Reading a nanobody interface through its mutants

The target is a PRD domain-containing protein from Paenibacillus.

Target sequence: MLSKRIELMYASQQMDSQTYEQLPSLLEDIEQKLGVKLEDDNAGAFVTHLIKAIQRTKEGRAIVEDPTVIELTKEKRKLFDWGMDCLRPYTSDPQTIEGEVVYLVAYFEMILGEEFTC

Starting nanobody, numbered sequentially along the chain: QVQLVETGGGLVQPGGSLKLSCAASGSSFRFLIAGWYRQAPGKQRELVATMIGNSPFISEDSVKGRFTISRDNAKNTVYLQMNSLKPEDTAVYYCNAIDPGGDPETYWGQGTQVTVSS

Predicted starting complex, target first:
Amino acid sequence: MLSKRIELMYASQQMDSQTYEQLPSLLEDIEQKLGVKLEDDNAGAFVTHLIKAIQRTKEGRAIVEDPTVIELTKEKRKLFDWGMDCLRPYTSDPQTIEGEVVYLVAYFEMILGEEFTC
Amino acid sequence: QVQLVETGGGLVQPGGSLKLSCAASGSSFRFLIAGWYRQAPGKQRELVATMIGNSPFISEDSVKGRFTISRDNAKNTVYLQMNSLKPEDTAVYYCNAIDPGGDPETYWGQGTQVTVSS
């Protein structure tokens, strides 16, 4: 269950209280955008990654990625924009999170399957 | 420990085809992002194709229309189909892959030689 995963991650100090309080609304927004219910078996790894990506972003240590891979990922314009929306509130410099968004887009693709292309 | 193994390289005539495979030797490894890179002697390693989630991309204009990247999740394998091969495609081909999780890890294979010669 996603709720158990989230509670365990909070109890083990893998997110701050702000992130914990905001996470339910963030996940609900993602569910609406993707049109898919997020459960532990289709999205457990994604939720773990998202929580850690938020914490990295708040700490100024977002993952850096190959610029070529970032540009290719932007061809999935809608998914890229949704990934940016997830992390943008946690940074003052949106260019620093584009490497993280590559990973979020990859997770969106795996949750949605091949039919969802921009 | 995850190890990636490339297979399918070899000597082929111009105009020929090869299909490269990249398989993971871990019981729980799943590709989030996978890529094929190539390196000719004395040159820098360059990205040829990448799989971001379930979406394939070809990054080199010179191979567009000739190379295709694909994945088989049941076999935990990523492929590079190379058609209409040219001498300029001669290189060591490496796969890399990123394991899903909160803190993604990148793994590299040891490479497979592709030689296109009359």

Every structure and every change in binding here is a computed prediction, not a measurement.

Q: With the starting nanobody as the parent sequence, what does T50D in CDR2 do?

A: The mutant is predicted to bind far worse. T50 grazes target L72, and D50 only brushes V69 and L72. A charge beside these hydrophobic side chains probably sheds water without finding a partner in return.

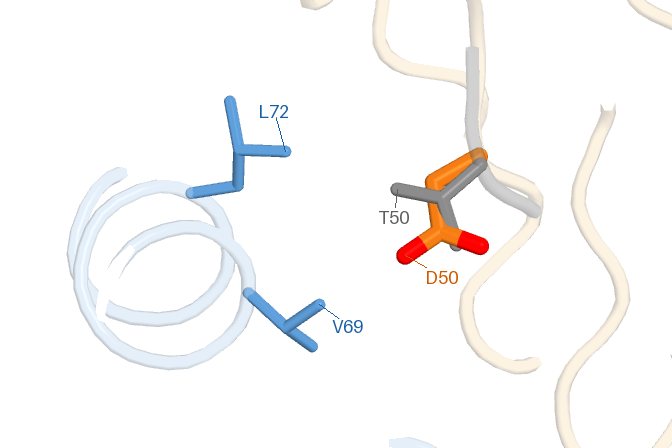
T50D, with the old side chain gray, the new one orange, and target V69 and L72 blue. Only one of the repeated predictions is pictured each time, with dashes for its possible hydrogen bonds; only those that persist from model to model count as bonds in the text.

Q: What about S55F, also in CDR2?

A: Predicted binding is about the same, so the parent sequence stays. S55 hydrogen-bonds to target K76 and E109, whereas F55 rests against both and L79, and binder N54 engages E109 more fully. The new contacts may offset the lost bonds.

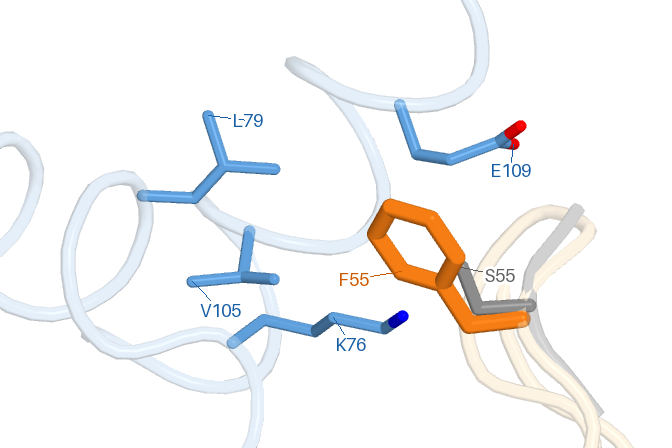
S55F with target K76, L79, V105 and E109.

Q: How does the CDR2 substitution S59Y fare?

A: The modelled interaction gets much weaker. S59 skims target T68 and L72, while Y59 finds no lasting contact. Binder I58 gains L72, but I52 leaves target T73, and hydrogen bonds from binder N54 to E109 and S55 to K76 disappear. The ring may displace the loop.

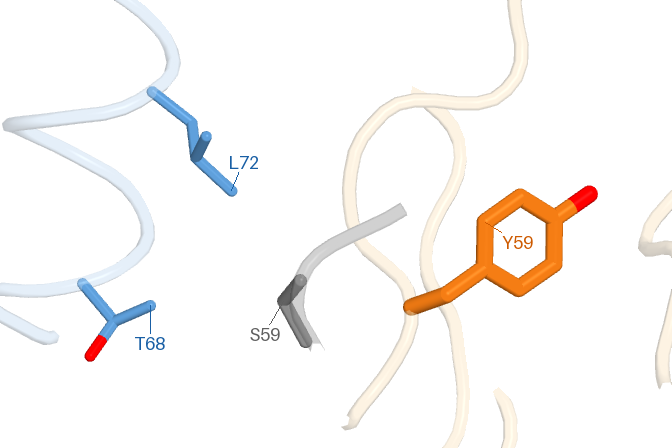
S59Y with target T68 and L72.

Q: What if F57D in CDR2 comes with G101M and D103Q in CDR3?

A: This mutant is predicted to bind much worse. F57 lies across target L72, E75 and K76; D57 keeps L72 and forms a salt bridge with K76. M101 lacks glycine's backbone hydrogen bonds to target H49 and Y107, and neutral Q103 gives up salt bridges to K52 and R56. Any of these could contribute.

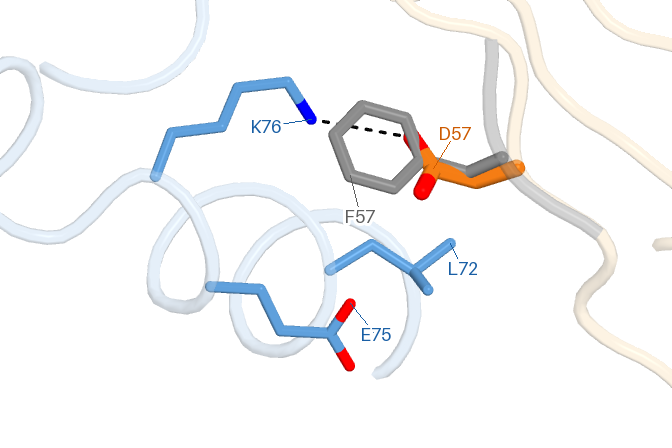
F57D with target L72, E75 and K76.

Q: What follows from L32S in CDR1?

A: Predicted binding falls sharply. L32 nestles against target A106 and Y107, but serine only grazes Y103, A106 and M110, and binder I33 loses A106. A small polar side chain seems unable to cover this hydrophobic helix face.

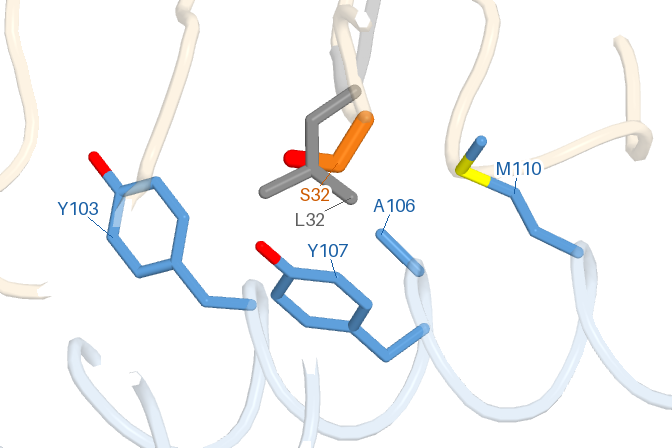
L32S with target Y103, A106, Y107 and M110.

Q: What does S59M do in CDR2?

A: It is predicted to bind far worse. Methionine presses on target T68 and L72, which serine only skims, but binder I52 loses T73 and binder F57 loses E75 and K76. As with tyrosine, extra bulk here appears to unseat the neighbours.

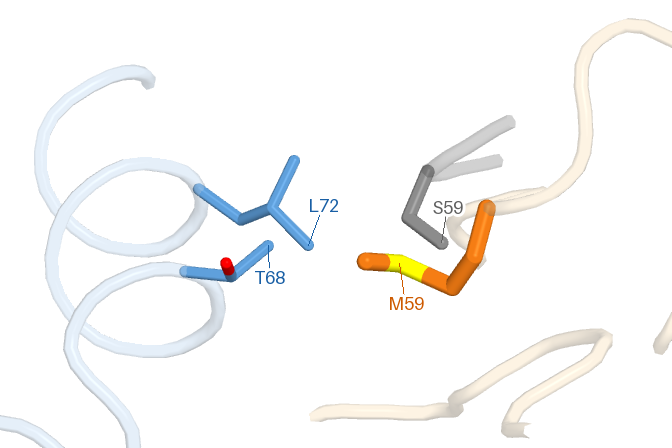
S59M with target T68 and L72.

Q: And I33V in CDR1?

A: The modelled interaction is about as strong as before, and I33 stays. The shorter side chain trades target A106 for Y103, while binder framework residue Y37 gains a hydrogen bond to target D66. Either branched hydrophobic residue seems to fit.

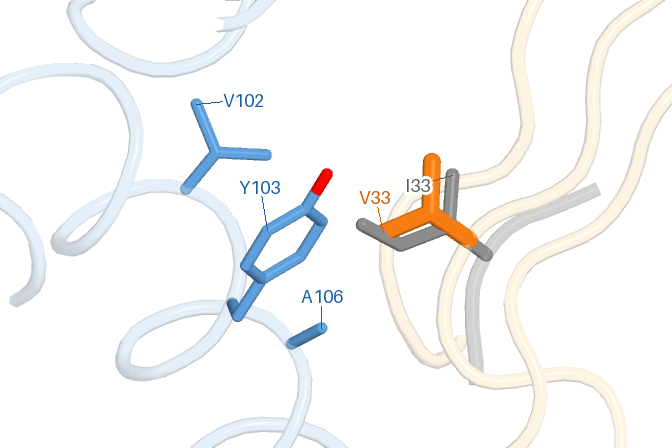
I33V with target V102, Y103 and A106.

Q: How does P104K in CDR3 compare with the parent sequence?

A: It is predicted to bind worse. Lysine keeps proline's contacts with target I63 and Y103, adding a salt bridge to E65 and a hydrogen bond to the V64 backbone. However, it leaves target H49, which also loses its bond to binder G101. Proline's rigid ring may help position the loop.

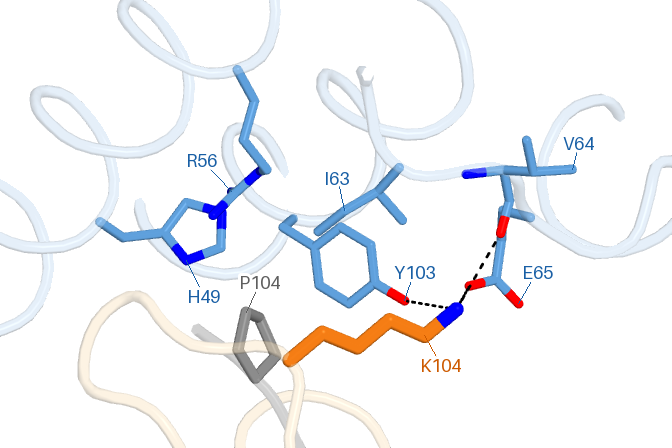
P104K with target H49, I63, V64, E65 and Y103.

Q: What happens with I52T, F57Y and I58T together in CDR2?

A: The modelled interaction weakens greatly. I52 sits against target T73 and A106, whereas the smaller, more polar T52 makes only glancing contacts. Y57 holds target L72 but not E75 or K76, and T58 loses a faint touch on L72. Reduced packing is a plausible cause, though no substitution is isolated.

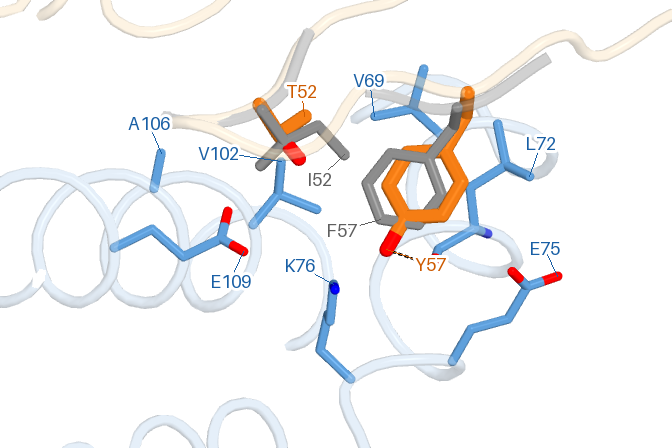
I52T and F57Y with target L72, E75, K76 and A106.

Q: What about G53Y and N54S in CDR2, plus P104V in CDR3?

A: The mutant is predicted to bind far worse. Y53 lies firmly on target A106, E109 and M110, which glycine hardly reaches, and S54 still bonds to E109. V104 retains target I63 and Y103 but loses H49. These contacts do not readily explain so large a drop.

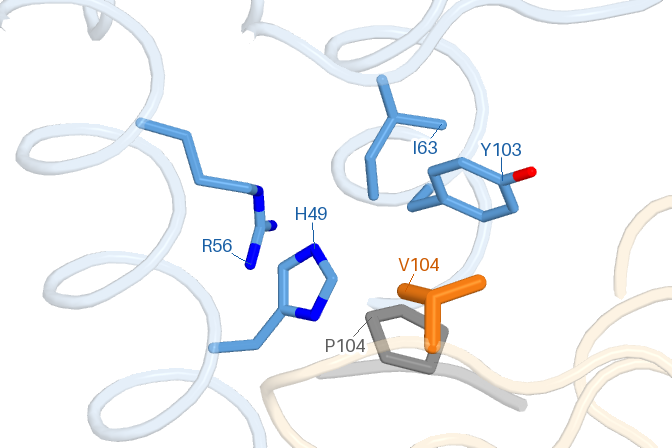
P104V with target H49, R56, I63 and Y103.

Q: Suppose I33Y in CDR1 joins G102V and P104A in CDR3?

A: Predicted binding is much weaker. Y33 exchanges target A106 for V69 and Y103. V102 loses the backbone hydrogen bond to target R56, A104 merely brushes I63, and binder G101 releases H49 and Y107. The loop's shape may depend on its glycine and proline, although Y33 could share the blame.

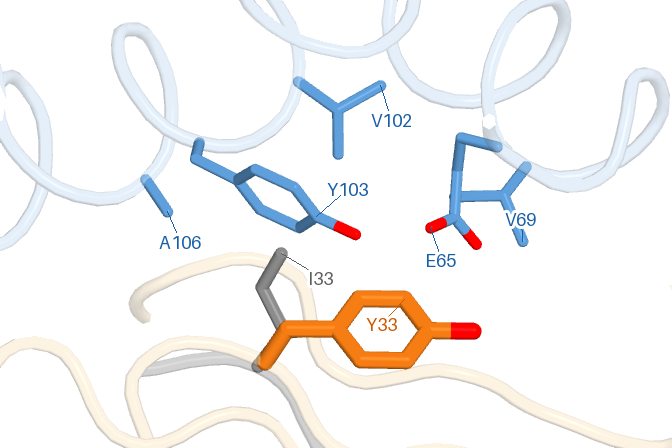
I33Y with target V69, V102, Y103 and A106.

Q: What does P100V do in CDR3?

A: It is predicted to bind better, and this mutant becomes the parent sequence. Valine keeps proline's contact with target Y107 and also reaches M110, while binder D103 settles against K52. The branched side chain probably covers this hydrophobic patch more fully.

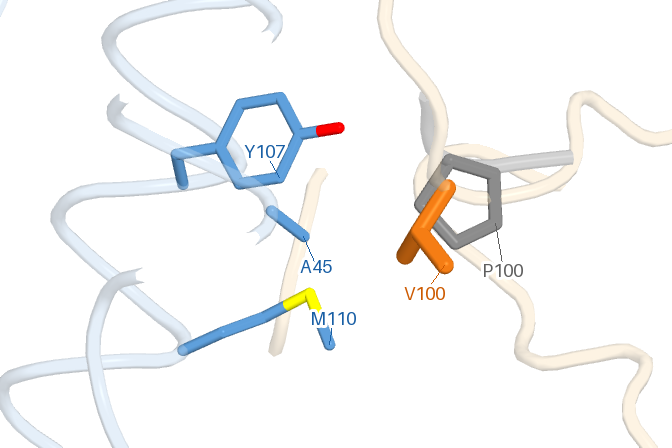
P100V with target A45, Y107 and M110.

Q: How do L32D, S59K and G101F, one in each CDR, fare together?

A: The modelled interaction gets far weaker. D32 leaves target A106 and Y107 for M110, and K59 leans on T68. F101 meets target A45 and T48 but forfeits the backbone bonds to H49 and Y107, while binder V100 loses M110. The result fits the earlier costs of a polar residue at 32 and bulk at 59, without separating the causes.

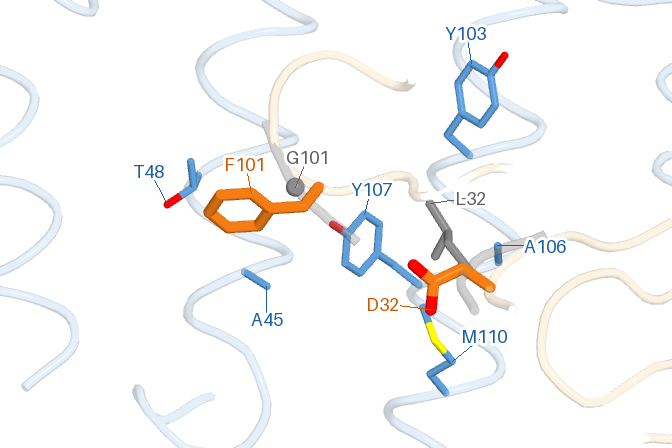
L32D and G101F with target A45, T48, A106, Y107 and M110.

Q: What of I33F, S59M and D103S, again spread across the CDRs?

A: The mutant is predicted to bind much worse. It cannot be placed reliably on the target, so its contacts are unknown. In the parent sequence, I33 touches target Y103 and A106, and D103 pairs with K52 and R56. Serine cannot form those salt bridges, and S59M is already costly alone.

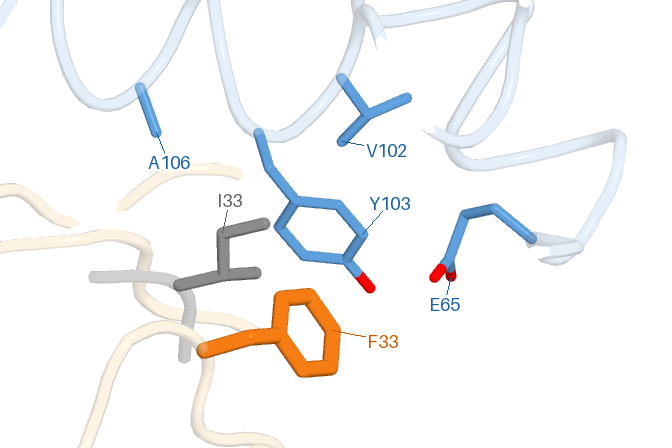
I33F with target E65, V102, Y103 and A106.

Q: What comes of I52L, F57Y and S59Y, all in CDR2?

A: Predicted binding drops steeply. L52 preserves the contacts with target T73 and A106, but Y57 has no stable partner and Y59 only grazes L72. Binder N54 and S55 lose their hydrogen bonds to target E109. This resembles the disturbance from S59Y alone, though the other substitutions may add to it.

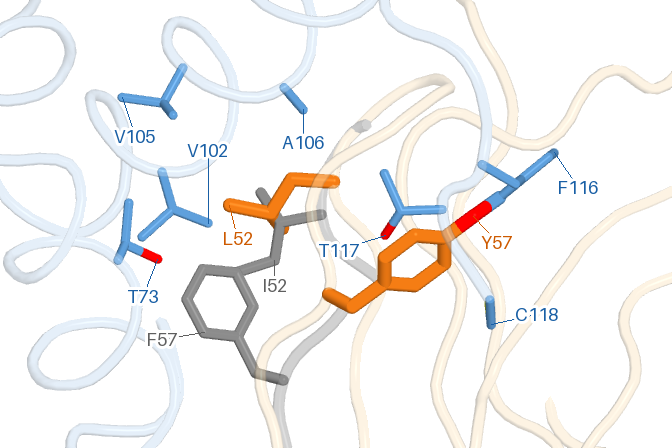
I52L and F57Y with target T73, V102, V105 and A106.

Q: What if S28N in CDR1 accompanies I98A and G101D in CDR3?

A: The modelled interaction gets stronger, and all three pass into the parent sequence. Position 28 has no persistent contact either way, A98 still meets target Y103, and D101 keeps the backbone bonds to H49 and Y107. Binder I33 gains target V102 and binder Y37 bonds to D66, while V100 loses M110. A subtle reseating may help, but no single substitution can take the credit.

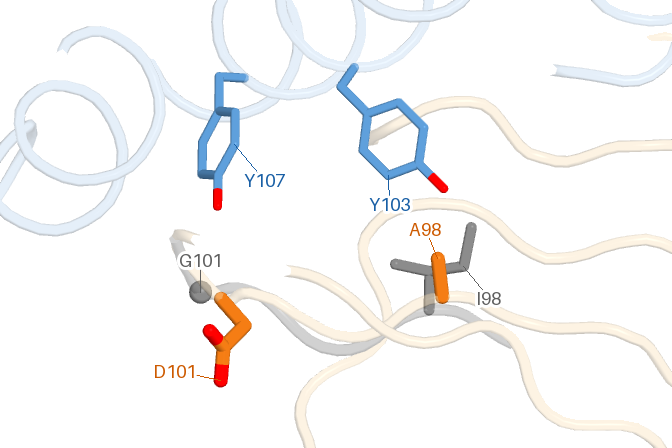
G101D and I98A with target Y103 and Y107.

Q: How does F57L in CDR2 fare?

A: Predicted binding is essentially unchanged, so F57 stays. Leucine keeps target L72 but not E75 or K76. Binder I52 shifts from target T73 to V105, and binder R71 reaches M110. An aromatic ring thus seems optional here if a hydrophobic side chain covers L72.

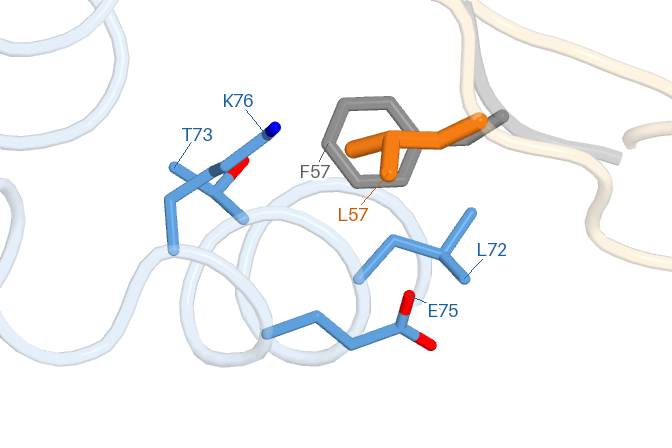
F57L with target L72, T73, E75 and K76.

The best design overall carries S28N, I98A, P100V and G101D. Its interface is modelled with confidence, and it is predicted to bind far better than the starting nanobody.

Final sequence: QVQLVETGGGLVQPGGSLKLSCAASGSNFRFLIAGWYRQAPGKQRELVATMIGNSPFISEDSVKGRFTISRDNAKNTVYLQMNSLKPEDTAVYYCNAADVDGDPETYWGQGTQVTVSS

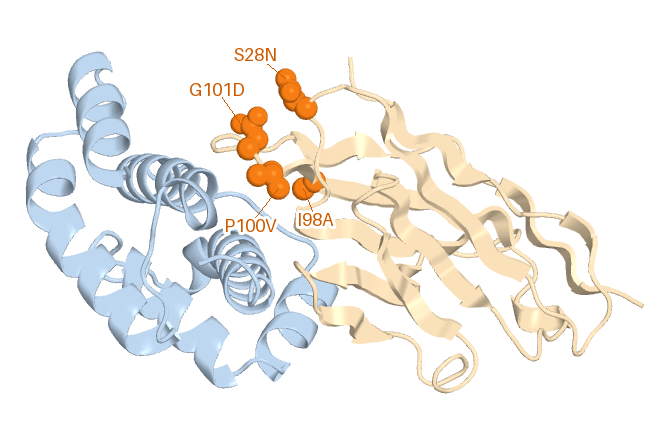
The final complex, with the target pale blue, the binder pale orange and the side chains that differ from the start as orange spheres.

The predictions favor hydrophobic cover for the target helix bearing V102, Y103, A106 and Y107. The binder supplies it with leucine at 32, isoleucine or valine at 33, isoleucine at 52 and valine at 100, while alanine suffices at 98. Target L72 suits phenylalanine or leucine at binder position 57, and position 55 can meet target K76 and E109 with either serine or phenylalanine. In the framework, Y37 bonds to target D66 and L47 rests on T68.

In CDR3, they favor a residue at 101 that preserves the backbone bonds to target H49 and Y107, as glycine and aspartate do. They also favor G102 for its backbone bond to target R56, an acidic D103 facing K52 and R56, and P104 against H49, I63 and Y103, although positions 101 to 103 are only varied alongside other substitutions.

The predictions argue against aspartate at binder position 50, small polar residues at 32 and large side chains at 59. More broadly, they suggest judging each new contact by what the neighbouring residues give up for it.